# Fitting an antibody to immunity protein Imm1

A histidine on one strand of Imm1, an immunity protein from Amycolatopsis mediterranei, met three side chains of the starting antibody Fv at once: a phenylalanine, a leucine and a tryptophan, all from the light chain.

Target sequence: MVALDIWYRQAGPDNTHPEGATTTVDTVDELNNFIDEVLDETEGYAVPPMIQVAVSGDYNAPVLDVGLGPEYGFIQCLSADGGWSLGDAKCTGHVTYDYMAHAREIPANAEIPLEQVRVAMEQFLTTGTKPKAISWQQPADA

Starting design: VH: DVQLQESGPGLVKPSQSLSLTCSVTGYSVTSVGGWNWIRQFPGNKLEWMGYIEYYGKTEYNPSLKNRVSITRDTSKNQFFLKLNSVTAEDTARYYCTRVFAGKAYWGQGTLVTVSA VL: DIVMTQSQKFMSTSVGDRVSITCKASQNIYNFLAWYQQKPGQSPKLLIYSASSRHTGVPDRFTGSGSGTDFTLTINNMKSEDLADYFCQQLASIPWTFGAGTKLELK

This is the structural model for those sequences.
Amino acid sequence: MVALDIWYRQAGPDNTHPEGATTTVDTVDELNNFIDEVLDETEGYAVPPMIQVAVSGDYNAPVLDVGLGPEYGFIQCLSADGGWSLGDAKCTGHVTYDYMAHAREIPANAEIPLEQVRVAMEQFLTTGTKPKAISWQQPADA
Amino acid sequence: DVQLQESGPGLVKPSQSLSLTCSVTGYSVTSVGGWNWIRQFPGNKLEWMGYIEYYGKTEYNPSLKNRVSITRDTSKNQFFLKLNSVTAEDTARYYCTRVFAGKAYWGQGTLVTVSA
Amino acid sequence: DIVMTQSQKFMSTSVGDRVSITCKASQNIYNFLAWYQQKPGQSPKLLIYSASSRHTGVPDRFTGSGSGTDFTLTINNMKSEDLADYFCQQLASIPWTFGAGTKLELK
Repeated sequence: MVALDIWYRQAGPDNTHPEGATTTVDTVDELNNFIDEVLDETEGYAVPPMIQVAVSGDYNAPVLDVGLGPEYGFIQCLSADGGWSLGDAKCTGHVTYDYMAHAREIPANAEIPLEQVRVAMEQFLTTGTKPKAISWQQPADA
Repeated sequence: DVQLQESGPGLVKPSQSLSLTCSVTGYSVTSVGGWNWIRQFPGNKLEWMGYIEYYGKTEYNPSLKNRVSITRDTSKNQFFLKLNSVTAEDTARYYCTRVFAGKAYWGQGTLVTVSA
Repeated sequence: DIVMTQSQKFMSTSVGDRVSITCKASQNIYNFLAWYQQKPGQSPKLLIYSASSRHTGVPDRFTGSGSGTDFTLTINNMKSEDLADYFCQQLASIPWTFGAGTKLELK
């Protein structure tokens, strides 16, 4: 069990953090509450948000980019042996996520059901390592 | 608060490389978000040149690929621009910037003239 | 590349006026648009991000509107300190391109 540092779009007009300060979670309840807050704040948005997640105090652990849409999201593991989550391998093209007022294009076949994102994030909190609860794309054939 | 300051030679000869330093205070260059170089030509046209993110990922304006590189030195809290094979058309005011979470910080800019 | 068009290069205005500056994207950029103000001898300053969100400290007489391809910056109750160049920038697709700018001048 580790702690996660999470960077998220400055949510709503009431956010007073000037530098996009991190939120730290170290329990499953805190993690799930944070995900729920992001989804609630971005309900109805044309472009869903993404967050960036690191293991607190462990610079050797992977960093995750995580998409949080109402039905789907994605995970990208930014380690040397990382990659994109694998959803429907037959999907082509890209989908757009909102990274702090900047668009990020991700492969459409990287989108997975939101519940799989939640399970993977709980595993990341538990282990501090690349989640095994989801499928990952392979280079060249993904 | 966050402050960015450009430094480097103000005069560069054609065919040489332009090298600039952005010194950052009040925040770490390893922070999440992008650290950018933007230039403004005579006549006020603005051009985004590229960025570097906290884990070293870079993206460049395709019009400048092959000539531009952006690097950093996290121990000095600095990031750098190198532009190769310059011509008079690269004469501009060069800014380093940070844009993240609805905040934008710009340096004062440094004028670089490319002339024989 | 996404082309950002500010069709008016110059606009003549008077103190107290309502001024609207337009910016058109060559393709859908959703709300990934920023507006900047630049006064002579200064670096650009962010006014609006995400098409309509004011940067901290920006007076509420500045409003941003639009989505998709057509965007507007409106200045209500124009003040002499608002005389400047105004640029839009899209943040939807690399390279993050700017409009050519609109300069506000006194009549």

Nothing here was measured: the structures were predicted, and each mutation's effect was judged from the computed interface. Residues are numbered sequentially along each chain, without an antibody numbering scheme. Antibody residues are marked heavy or light, and all others belong to Imm1.

## 1. Heavy G33V + heavy Y55W

Heavy Gly33 in CDR-H1 grazed the target's Tyr99, while heavy Tyr55 in CDR-H2 rested against Leu78. The variant was predicted to bind more tightly and became the running best.

The valine brushed Glu19, and the tryptophan lightly touched Tyr59, Asn60, Ala61 and Leu78. Heavy Tyr27 lost its hydrogen bond to the Glu19 backbone. The larger ring's reach may have helped, but such faint contacts explained little.

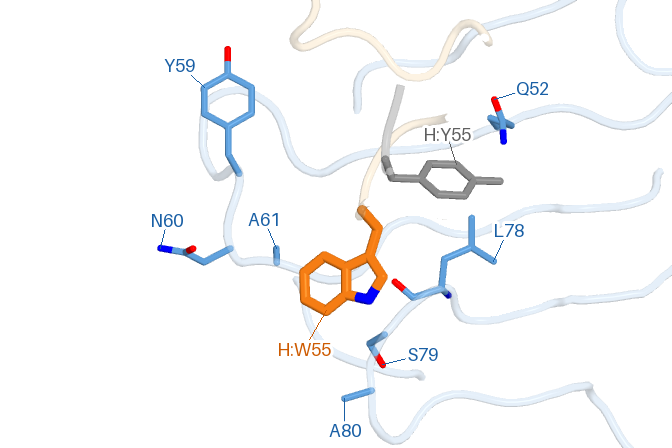
Heavy Y55W near Tyr59, Asn60, Ala61 and Leu78, with the old side chain gray, the new one orange and target residues blue. Dashes in these pictures mark polar contacts in a single prediction; a bond that most other predictions lack is treated as absent in the text.

## 2. Heavy Y27M + light F32H

Heavy Tyr27 in CDR-H1 leaned on Glu19, and light Phe32 in CDR-L1 nestled among Val47, Thr96, Asp98, Ala101, His102 and Ala103. Computed binding went down sharply.

The antibody could not be placed reliably, leaving its new contacts unknown. A polar histidine might have filled the phenylalanine's niche poorly, though either mutation could have been responsible.

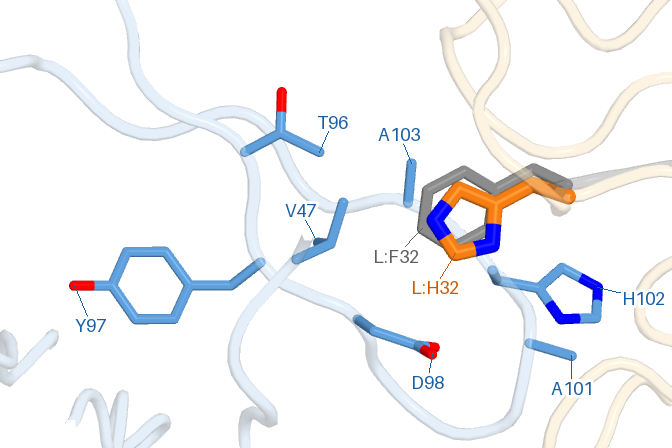
Light F32H overlaid on the earlier design's pose, near Val47, Asp98 and His102.

## 3. Heavy F100Y + light F32Y

Two rings each gained a hydroxyl: heavy Phe100 in CDR-H3, which touched Pro18, Glu19, Gly20 and Met100, and light Phe32 in its niche. The pair was predicted to weaken binding.

Heavy Tyr100 hydrogen-bonded to the Gly20 backbone and light Tyr32 to Asp98, while packing against Pro18 and Thr96 fell away. The new bonds may not have repaid the cost of taking polar groups out of water.

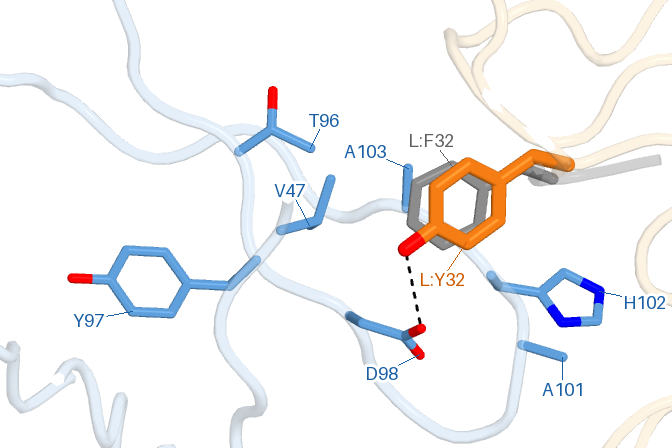
Light F32Y beside Val47, Thr96 and Asp98.

## 4. Heavy W55D + heavy A101M

Heavy Trp55 skimmed Leu78 and the loop from Tyr59 to Ala61, and heavy Ala101 in CDR-H3 sat against Gln10 and Met100. Replacing both was predicted to be very damaging.

The aspartate kept only a faint touch on Leu78, and the methionine met Arg9 and Met100. Neighboring contacts shifted too, with heavy Phe100 leaving Gly20. Trading a broad ring for a charge, or crowding the alanine's space, could explain the drop.

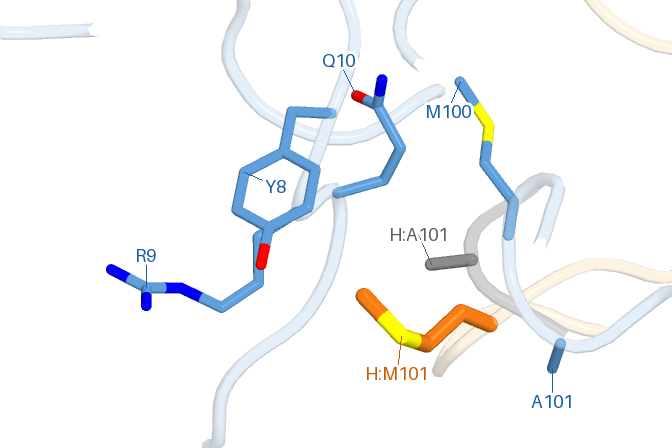
Heavy A101M near Arg9, Gln10 and Met100.

## 5. Heavy Y54T

Heavy Tyr54 in CDR-H2 lay against Val63. With threonine there, the antibody was predicted to bind more weakly.

The threonine found no consistent partner, and heavy Ala101 lost its contact with Gln10. A short, polar side chain was probably a poor match for the hydrophobic Val63.

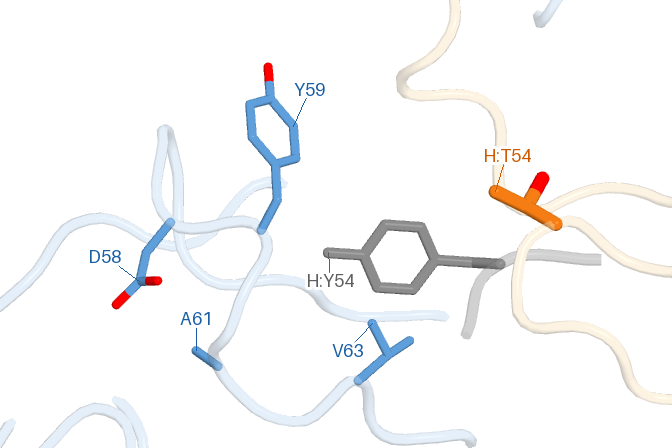
Heavy Y54T near Tyr59, Ala61 and Val63.

## 6. Heavy Y54A + light S53T

The same tyrosine on Val63 became alanine, and light Ser53 in CDR-L2, which had no stable target contact, became threonine. Computed binding went up, and both mutations joined the running best.

The alanine still reached Val63, and the threonine grazed Pro13. Heavy Thr30 settled against Tyr59 and heavy Trp55 hydrogen-bonded to the Ala61 backbone, although heavy Glu53 came near the like-charged Asp65. Alanine may have let the heavy loops sit closer without threonine's branching or hydroxyl, but neither mutation was tested alone.

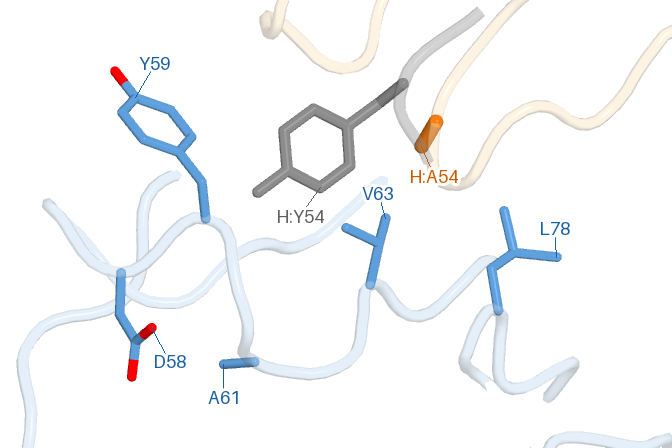
Heavy Y54A near Tyr59, Ala61, Val63 and Leu78.

## 7. Light F32Y

Light Phe32, now contacting Val47, Asp98, Ala101, His102 and Ala103, was mutated by itself. One added hydroxyl was predicted to diminish binding greatly.

The tyrosine kept those neighbors and hydrogen-bonded to Asp98, but the backbone hydrogen bond between heavy Ala101 and Met100 disappeared. Making room for the hydroxyl may have disturbed the fit, though the contacts hardly explained so large a loss.

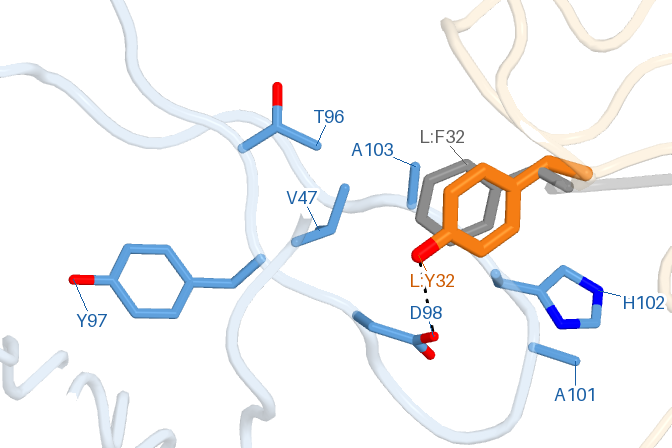
Light F32Y among Val47, Asp98, His102 and Ala103.

## 8. Light F32Y + light L91F

The same change in the niche was paired with one at light Leu91 in CDR-L3, which pressed on His102 and shared a backbone hydrogen bond with Ala103. This variant was predicted to bind far more weakly than the running best.

Light Phe91 preserved both interactions, and light Tyr32 again bonded to Asp98. The tyrosine alone could account for the result, so the effect of light L91F remained unclear.

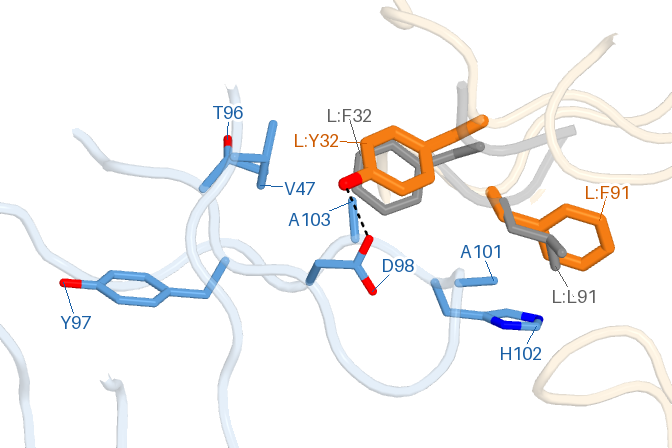
Light F32Y + light L91F around Asp98, His102 and Ala103.

## 9. Heavy Y27E + light Y49Q

Heavy Tyr27 rested on Glu19, while the framework residue light Tyr49 brushed Ala11, Gly12 and Ala101. Computed binding fell steeply.

The glutamate made no lasting contact, and the glutamine only grazed Ala11. Heavy Thr30 and heavy Ala54 lost their packing, and heavy Trp55 its bond to Ala61. Repulsion from Glu19 was one plausible cause, and the loss of aromatic surface another.

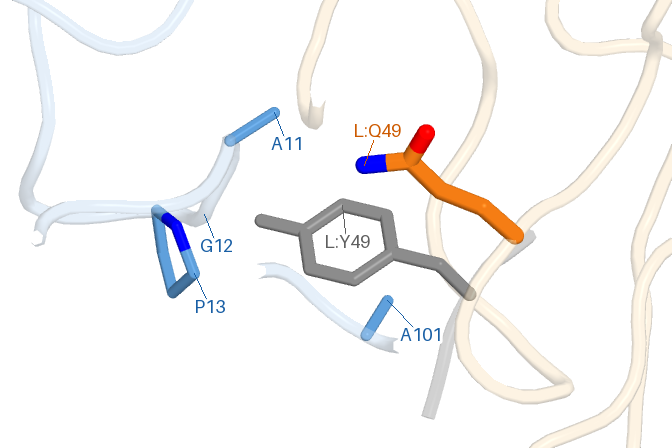
Light Y49Q near Ala11, Gly12 and Ala101.

## 10. Light W96L

Light Trp96 in CDR-L3 lay against His102. Leucine in its place was predicted to weaken binding severely.

The new side chain had no dependable hold on the target. Being hydrophobic was apparently insufficient, and reaching the histidine probably took the broad indole ring.

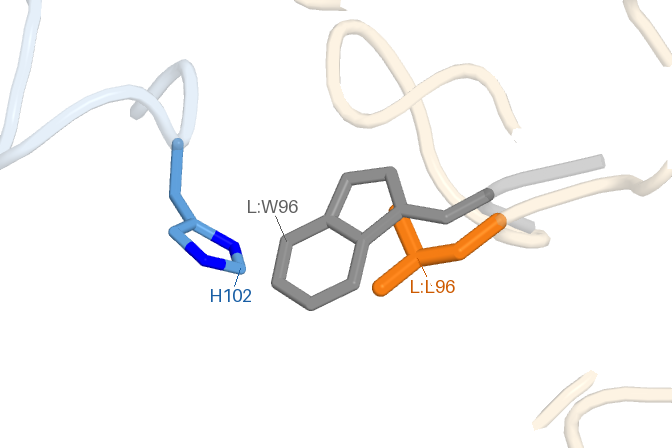
Light W96L beside His102.

## 11. Heavy Y51L + light T56I

Both original residues made only glancing contacts, heavy Tyr51 in CDR-H2 with Arg104, and light Thr56 in CDR-L2 with Gly12 and Pro13. The combination was predicted to be damaging.

The leucine lost touch with Imm1, while the isoleucine skimmed Gly12 and Asn15. Heavy Glu53 moved away from Asp65, but heavy Thr30 and heavy Ala54 also left Tyr59 and Val63. The tyrosine may have helped position the heavy loops.

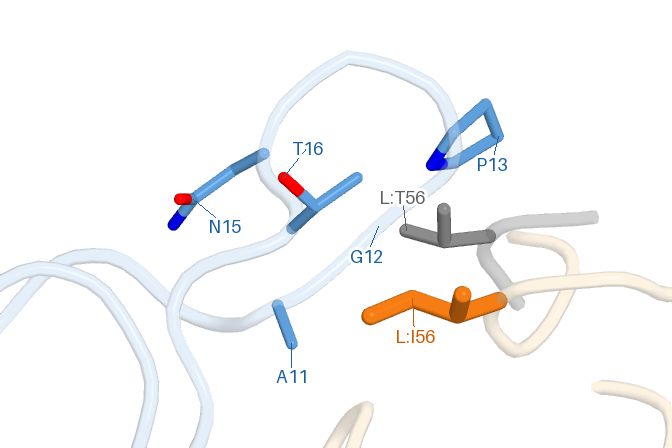
Light T56I near Gly12, Pro13 and Asn15.

## 12. Heavy V32G + heavy V33G

These CDR-H1 valines both covered Trp7, and heavy Val32 also met Gln52. Removing their side chains was predicted to diminish binding.

The glycines only brushed Trp7, Gln52 and Tyr99. Heavy Phe100 picked up Trp7, heavy Trp55 traded Asn60 for Gln52, and heavy Ala54 lost Val63. The loop likely gave up both hydrophobic packing and rigidity.

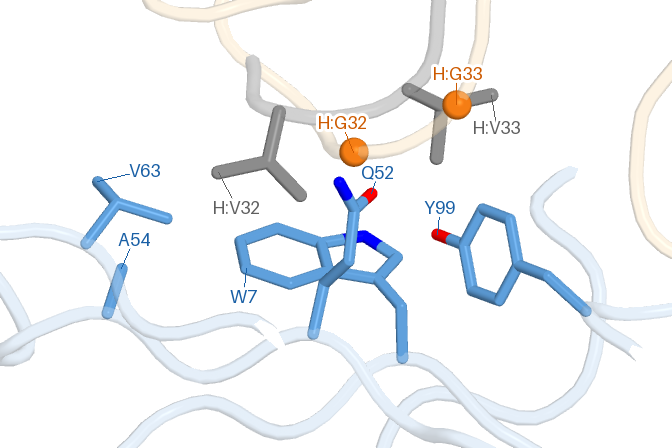
Heavy V32G + heavy V33G near Trp7, Gln52 and Tyr99.

## 13. Light Y30V

Light Tyr30 in CDR-L1 leaned against Val47. Valine was predicted to boost binding and was carried into the running best.

It touched Ala46 and Val47 only lightly. Elsewhere, heavy Val99 and heavy Phe100 closed in on His102, while CDR-H3 gave up its Gly20 contact and its backbone bond to Met100. The benefit was perhaps indirect, with a smaller side chain letting the antibody settle around the histidine.

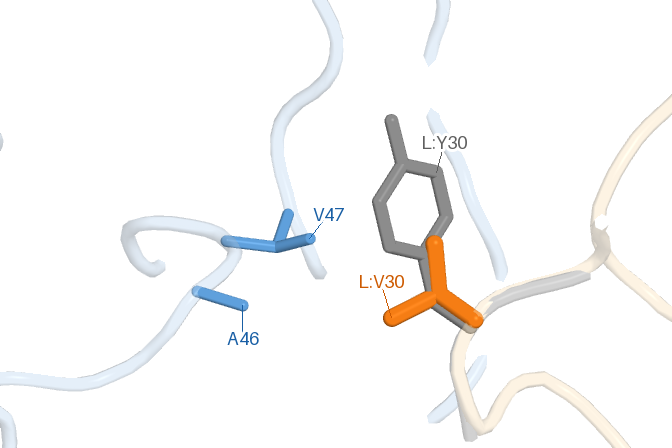
Light Y30V beside Ala46 and Val47.

## 14. Heavy F100W + light F32K

Heavy Phe100 now contacted Tyr99, His102 and Arg104, and light Phe32 still filled its niche by Val47. The double mutation was predicted to be highly damaging.

No trustworthy arrangement of the complex emerged. Burying a lysine's charge or forcing a bigger ring against His102 could each have been costly.

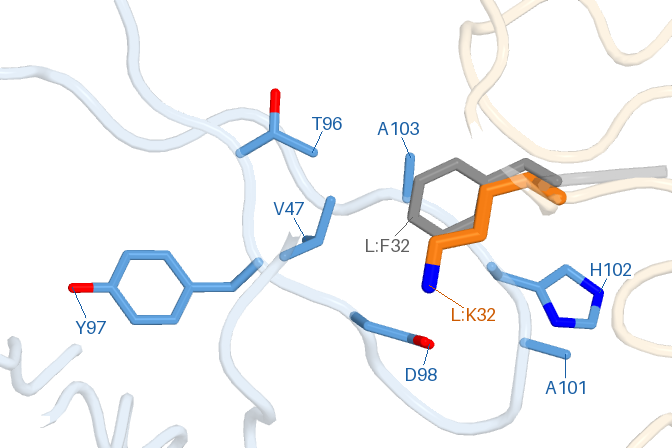
Light F32K overlaid on the earlier design's pose, near Val47, Asp98 and His102.

## The final design and what Imm1 wants

Variant 13 was the best overall, carrying heavy G33V + Y54A + Y55W and light Y30V + S53T. It was predicted to bind far more tightly than the start, with a confidently modelled interface.

Final design: VH: DVQLQESGPGLVKPSQSLSLTCSVTGYSVTSVVGWNWIRQFPGNKLEWMGYIEAWGKTEYNPSLKNRVSITRDTSKNQFFLKLNSVTAEDTARYYCTRVFAGKAYWGQGTLVTVSA VL: DIVMTQSQKFMSTSVGDRVSITCKASQNIVNFLAWYQQKPGQSPKLLIYSASTRHTGVPDRFTGSGSGTDFTLTINNMKSEDLADYFCQQLASIPWTFGAGTKLELK

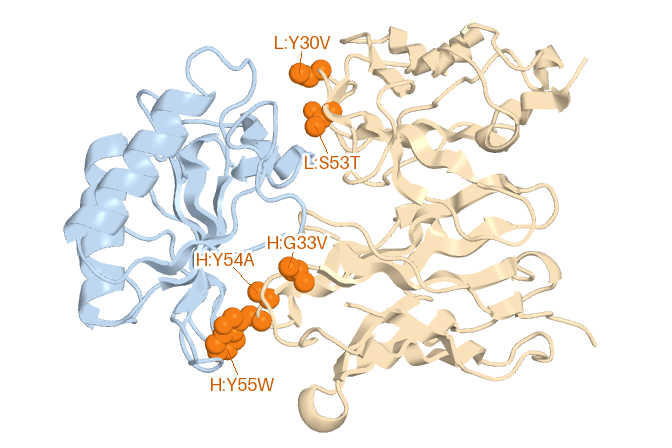
The final complex, with Imm1 pale blue, the antibody pale orange and side chains that differ from the start as orange spheres.

The predictions favored a hydrophobic, largely aromatic collar around His102, built from light Phe32, Leu91 and Trp96 and heavy Val99 and Phe100. Single mutations made the clearest case for phenylalanine at light 32 and tryptophan at light 96.

On the neighboring surface, they favored valines at heavy 32 and 33 over Trp7, alanine at heavy 54 against Val63, and tryptophan at heavy 55 bonding to the Ala61 and Leu78 backbones, though this evidence came from paired mutations. Heavy Glu53 supplied a salt bridge to Arg104, and at light 30 a compact valine was preferred to tyrosine.

The predictions argued against polar groups at light 32, threonine at heavy 54 and glycines facing Trp7. Less directly, they discouraged acids at heavy 27 and 55 and added bulk at heavy 100 and 101. Keeping a snug nonpolar fit in the niche beside His102 appeared to matter more than adding a hydrogen bond there.